# Mutating a nanobody against a cupin barrel protein

The starting design is a 119-residue nanobody (VHH) modelled against a Cupin 2 conserved barrel domain protein from the Terrabacteria group. All structures and outcomes here are computed predictions, and none comes from an experiment.

Target sequence: MQVIRKGSAPVERGTTFTGETTLERYLAGGAEGISLSVVHFKDGSRTHWHEHPGEQILFILEGRGRVGTEDEEIEVGPGDVIYTGPGERHWHGAAPGASMTHISITRGGPPVWGEPPE

Starting design: EVQLQESGGGLVQAGGSLRLSCAASGRISDDFVFGWFRQAPGKEREFVAEINLKYDSTYYADSVKGRFTISRDNAKNTVYLQMNSLKPEDTAVYYCAAAEIYSGFFSYWGQGTQVTVSS

In silico complex, binder last:
């Protein structure tokens, strides 16, 4: 059993985002384990398009978010859960002009990144 | 491996301009993001600007928007930070940083160059 305290991970700027987004990485499970990060999106920042080899769960902690696929864009808020299965190409982030914080839980190794969303 | 060397720092009067350069060597490709960060004495390092070489996109911290411009010269593997309308609060050590886009983090850092803005 491990207890990992809030704030014990360094806050680092991510490179696969359309604007200011910082991450705290609490678990780095690699291809065989579970990874967990807390992600802070500012001023409408979003991920690039991406997919995971395994599952991804997002849990919205605060602010106003949005998630997108090729077919739809959906606004999300605190308490909402987003599930993406293996190979589902998507993006997520803050709603326009807003900030958002979510937990990201992934399994199966690093994502495959694409281009910034429109 | 990527190595970064900053230059162009110095002392400048408030309202003045400086141009910082970051020379990159090693395995550089269009799959890179370059950034400028700064750290004032007693403060945490903060983001200033970035340029994504693959998508030709730039992003700036709110404190520098409209005053600073990040650009690149692919022929020389060099990234620039043009700093105009400098203020005393811009005084800091400026660091060039680089990342492979898909690594998720800035992994390569220069040694820094001092910028001092006198009032």

Numbering runs sequentially along each chain, not by an antibody scheme. The binder's A99, I101, G104 and F106, all in CDR3, gather around T15 in a target loop. Nearby, target R13 forms a salt bridge with binder E50 and rests against binder F47 and F106. In CDR2, Y59 meets target T18 and G19, while Y55 reaches target H48 and G114 through P116. Elsewhere in CDR3, Y102 touches target W113 and F105 touches target R25.

Each mutant is made from, and compared with, the best design so far, called the template.

## 1. Y55N

Y55N, in CDR2, is predicted to be damaging. The tyrosine lies against target H48, E115 and P116 and hydrogen-bonds to the target backbone at G114 and E115. Asparagine is probably too small to span this patch, although the mutant cannot be placed reliably enough to read its contacts.

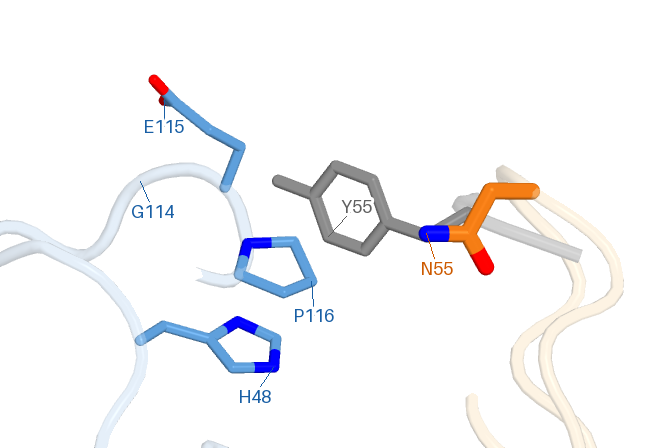
Y55N laid onto the template's pose, with the old side chain gray, the new one orange, and target H48, G114, E115 and P116 blue. Each close-up shows one of several predicted models, with close polar atoms joined by dashes; the text follows the consensus of the predictions, so the two can differ.

## 2. N52K

With N52K in CDR2, the modelled interaction gets much stronger. Asparagine only grazes target H48, whereas lysine lies along it and hydrogen-bonds to both H48 and the backbone of target F17. A long, flexible donor seems to suit this polar site, despite lost contacts from binder Y55, A99 and F106. This mutant becomes the template.

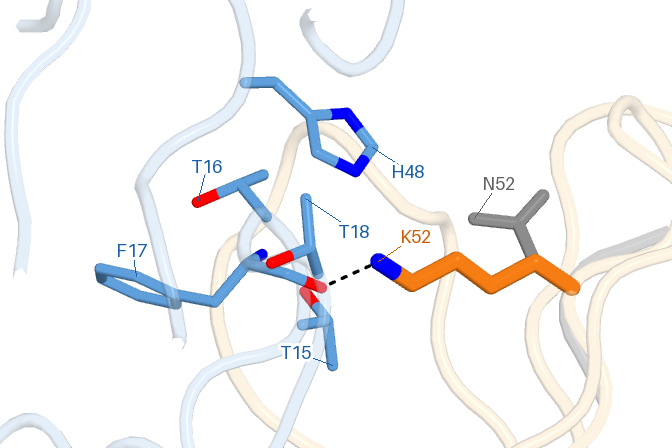
N52K beside target T15 through T18 and H48.

## 3. I101L

The CDR3 mutation I101L is predicted to be tolerated, with no clear gain. Leucine keeps the packing and main-chain hydrogen bond to target T15 and adds contact with target T16. The isomers appear to do much the same job, and the template keeps I101.

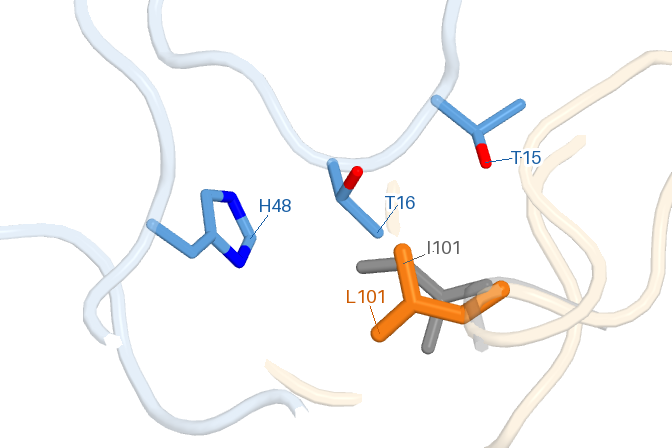
I101L with target T15, T16 and H48.

## 4. F105E

Making F105E in CDR3 leaves the modelled interaction much weaker. The phenylalanine ring covers target E12, L23 and R25. Glutamate gives up that packing and brings a negative charge close to target E12, so lost nonpolar contact and repulsion probably both contribute.

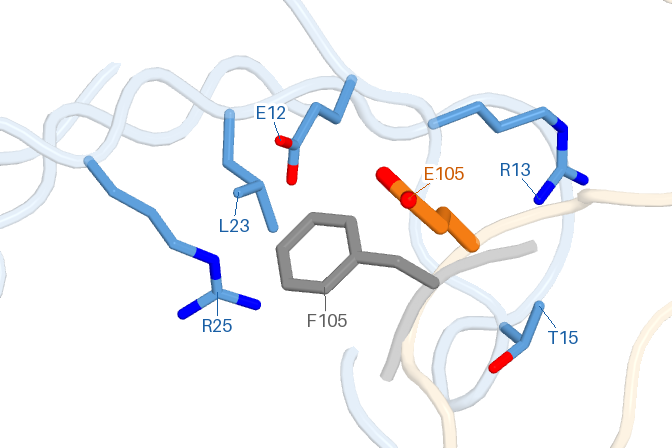
F105E among target E12, R13, T15, L23 and R25.

## 5. Y55N

On the template carrying K52, the Y55N mutant is predicted to bind far more weakly. The ring it removes rests on target H48, E115 and P116, with a hydrogen bond to the target G114 backbone. Again no reliable placement emerges, suggesting that binder K52 cannot substitute for this anchor.

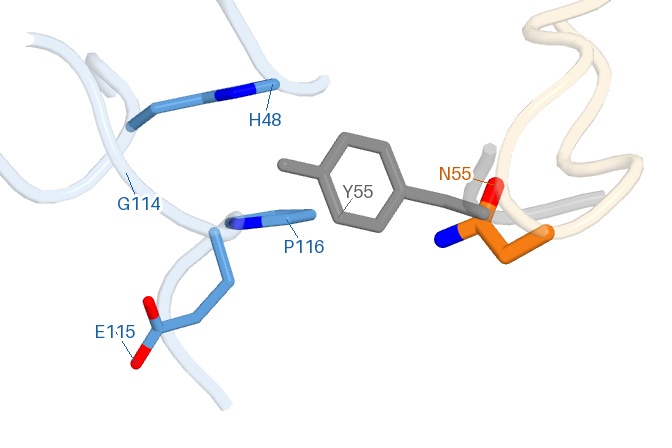
Y55N superimposed on the template's pose, near target H48, G114, E115 and P116.

## 6. Y102Q

Y102Q, in CDR3, is predicted to be advantageous and joins the template. Tyrosine simply leans on target W113, while glutamine keeps that contact and also hydrogen-bonds to its backbone. The flexible amide may explain the gain, even though binder I101 loses its main-chain bond to target T15.

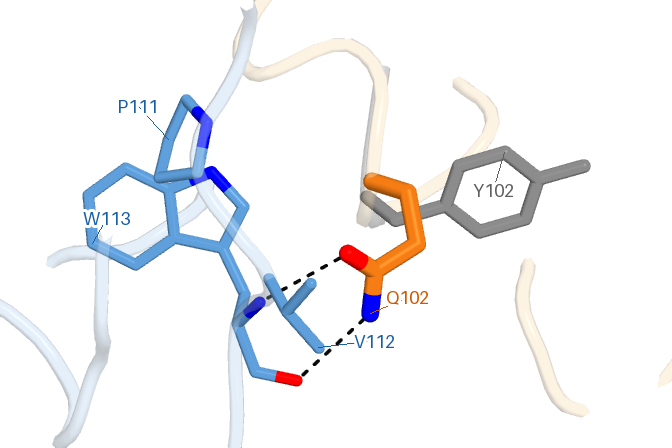
Y102Q alongside target P111, V112 and W113.

## 7. F106V

The modelled interaction gets much weaker with F106V in CDR3. Phenylalanine sits against target T15, which the shorter valine hardly reaches. Hydrophobic character alone seems insufficient without the size to meet the target loop.

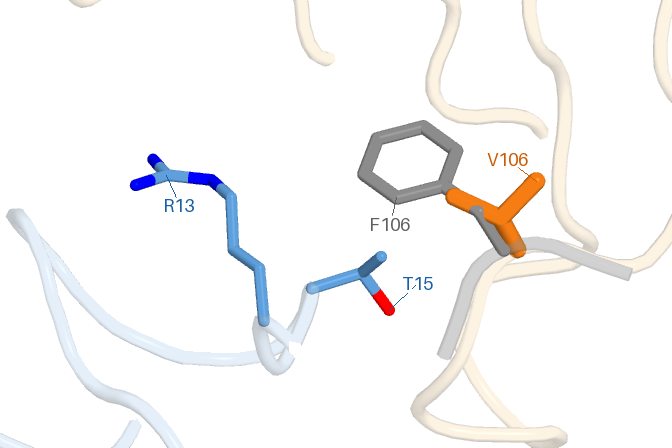
F106V near target R13 and T15.

## 8. I101F

The CDR3 mutant I101F is predicted to bind more tightly. In the current template, isoleucine only skims target T15, T16, H48 and W113, while phenylalanine settles against T16, H48 and W113. An aromatic ring is a reasonable partner for histidine and tryptophan, though this does not establish that packing causes the gain. F101 is carried forward.

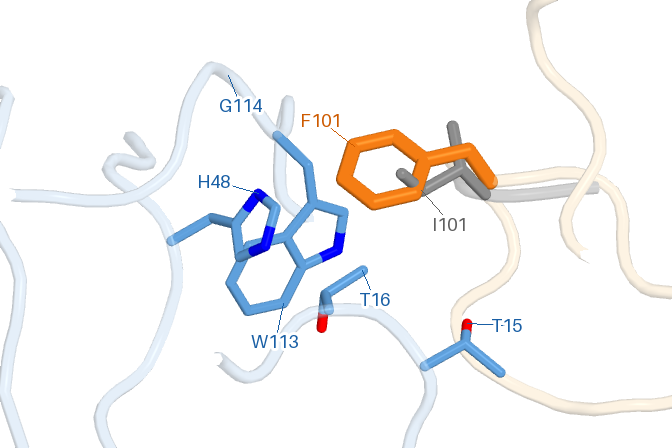
I101F with target T15, T16, H48, W113 and G114.

## 9. V33W

In CDR1, V33W is predicted to be severely damaging. Tryptophan retains valine's contact with target T15 and adds a hydrogen bond to its backbone. However, binder F101 leaves target T16 and H48 and meets target G114 instead. The bulky indole may disturb how the neighbouring loops fit.

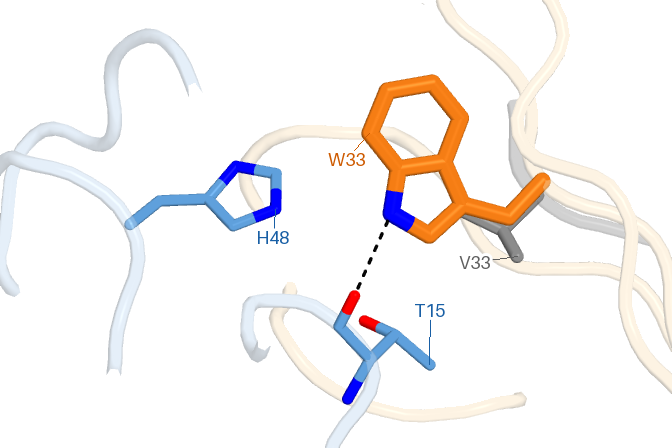
V33W next to target T15 and H48.

## 10. V33Q

V33Q makes the modelled interaction weaker. Glutamine touches target T15 as valine does and gains a hydrogen bond to its backbone, but binder F101 loses contact with target T16. The added bond apparently does not repay the cost of accommodating a longer side chain.

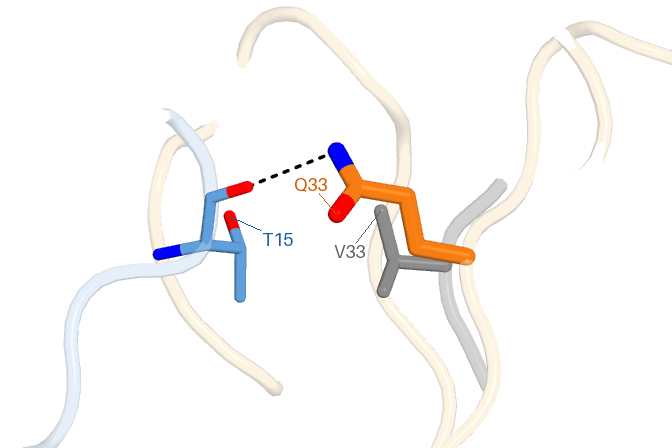
V33Q beside target T15.

## 11. G104N

Predicted binding is essentially unchanged by G104N in CDR3. Asparagine preserves glycine's main-chain hydrogen bonds with target T15, adds bonds to target T15 and T16, and rests against T16. The richer contacts do not explain the flat result, though removing water from the amide may offset them. The template keeps G104.

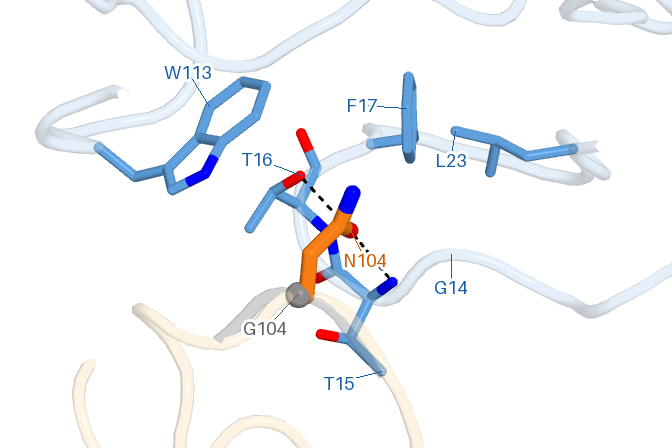
G104N amid target G14 through F17, L23 and W113.

## 12. E50S

The E50S mutant, altered in CDR2, is predicted to bind more weakly. Glutamate forms a salt bridge with target R13, whereas the short, neutral serine makes no lasting contact with the target. Loss of the charge pair is the likely cause.

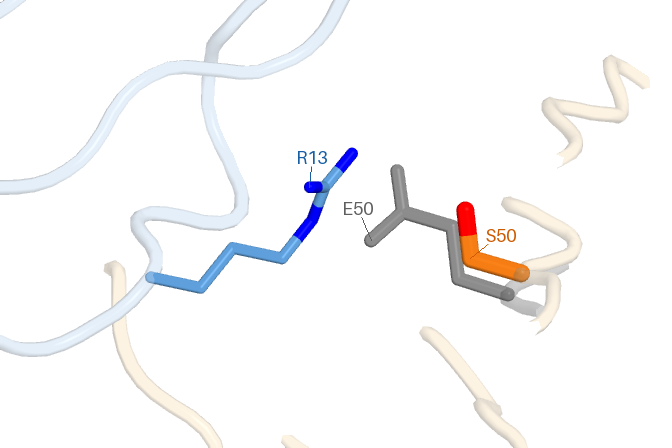
E50S opposite target R13.

## 13. K52F

K52F, in CDR2, sharply weakens the modelled interaction. Phenylalanine contacts target T15, T16 and H48 but cannot make lysine's hydrogen bonds to target F17 and H48. Among other shifts, binder Y55 also loses contact with target H48. Extra packing seems a poor exchange for the polar bonds.

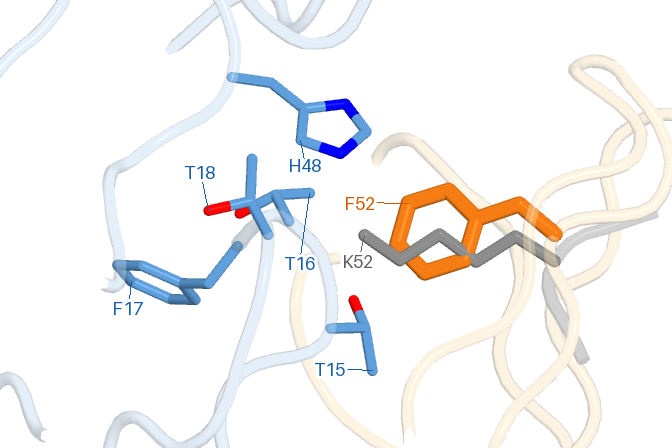
K52F with target T15 through T18 and H48.

## 14. Y59R

The CDR2 mutation Y59R is predicted to be highly damaging. In the template, tyrosine lies over target G19 and E20. Arginine keeps the G19 contact and forms a salt bridge with E20, but it also puts a positive charge near target R13. That repulsion, perhaps with the loss of the ring, appears to outweigh the new pairing.

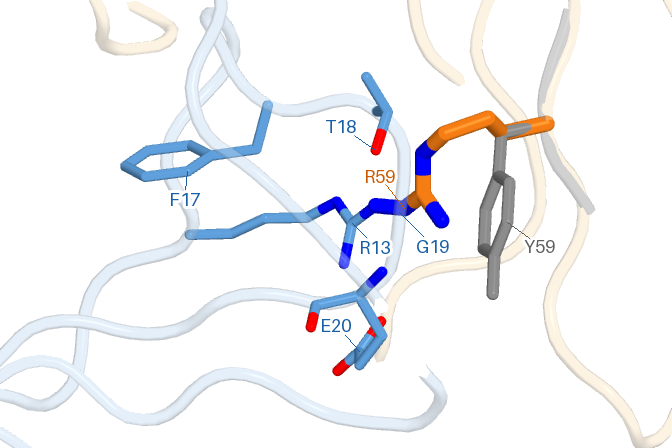
Y59R near target R13 and F17 through E20.

## 15. V33Y

With V33Y in CDR1, the nanobody is predicted to bind much more weakly. Tyrosine touches target T15 just as valine does, while binder F101 trades target T16 and H48 for G114. Together with tryptophan and glutamine, this suggests limited room at binder position 33.

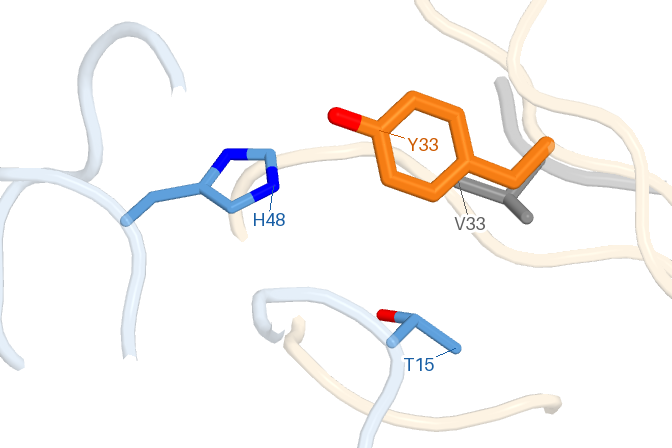
V33Y by target T15 and H48.

## 16. A99P

The modelled interaction gets weaker with A99P in CDR3. Proline makes fuller contact with target T15 than alanine does, but binder V33 loses its own contact there, and binder F101 comes away from target T16 and H48. Proline's constrained backbone may reshape the loop unfavourably.

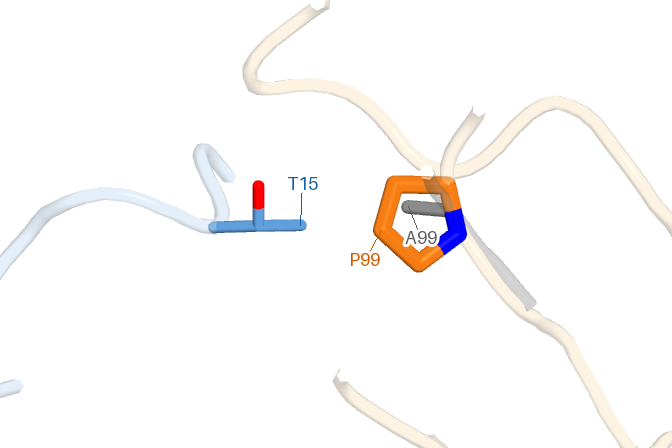
A99P next to target T15.

## 17. F101G

F101G, in CDR3, is predicted to be tolerated, leaving the interaction about as strong. Glycine gives up the ring's packing with target T16, H48 and W113, while binder A99 gains contact with target T15. The contacts do not readily explain so little change, which cautions against attributing earlier outcomes to F101 packing alone. The template retains F101.

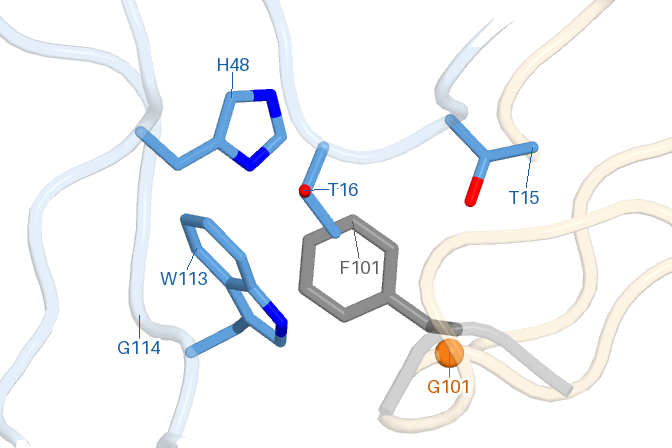
F101G with target T15, T16, H48, W113 and G114.

## 18. K52Y

K52Y, in CDR2, is predicted to be strongly damaging. Tyrosine still touches target H48, but its hydroxyl does not recover lysine's hydrogen bonds to target F17 and H48. Binder Y55 also loses its contact with target H48 and its bond to target G114. As with phenylalanine, a ring here seems to cost polar bonds and unsettle a neighbour.

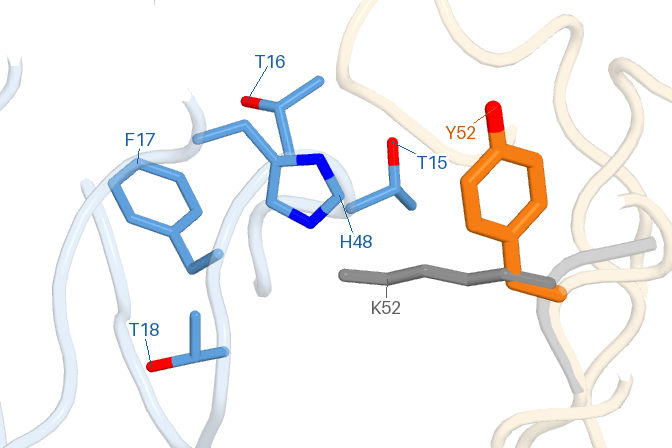
K52Y beside target T15 through T18 and H48.

## The final design

The best design carries N52K/I101F/Y102Q. It is predicted to bind far more tightly than the starting design, and its interface is modelled with confidence.

Final sequence: EVQLQESGGGLVQAGGSLRLSCAASGRISDDFVFGWFRQAPGKEREFVAEIKLKYDSTYYADSVKGRFTISRDNAKNTVYLQMNSLKPEDTAVYYCAAAEFQSGFFSYWGQGTQVTVSS

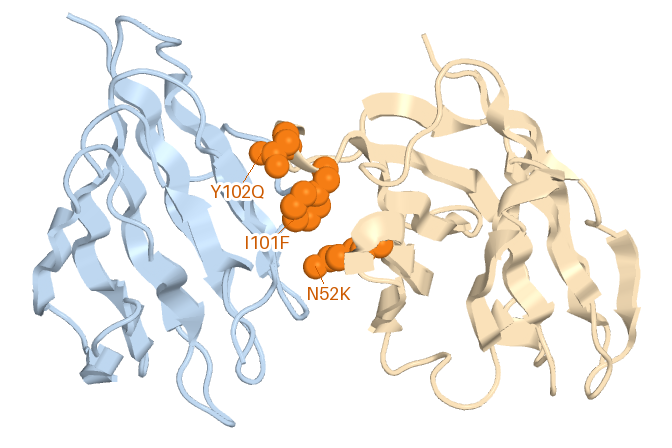
The whole final complex, with the target pale blue, the binder pale orange, and the N52K/I101F/Y102Q side chains as orange spheres.

## What this target wants from a binder

The predictions favour a binder that holds the target loop around T15 together with the neighbouring surface at target H48 and W113 through P116. In CDR2, they favour lysine at position 52 to donate hydrogen bonds to target F17 and H48, tyrosine at 55 to cover target H48, E115 and P116, and glutamate at 50 to pair with target R13. Tyrosine is preferred to arginine at 59.

In CDR3, they favour phenylalanine at 105, over target E12, L23 and R25, and at 106, against target T15. Glutamine at 102 offers an amide to the target W113 backbone. Phenylalanine improves on isoleucine at 101, although glycine does about as well as the ring. Position 104 bonds to target T15 through its main chain and accepts glycine or asparagine.

The predictions disfavour enlarging binder V33, placing aromatic rings at 52 or proline at 99, and shrinking Y55 or F106. They also disfavour like charges near target E12 or R13. A new hydrogen bond or salt bridge is no guarantee of a predicted gain, so each has to be weighed against what happens to its neighbours.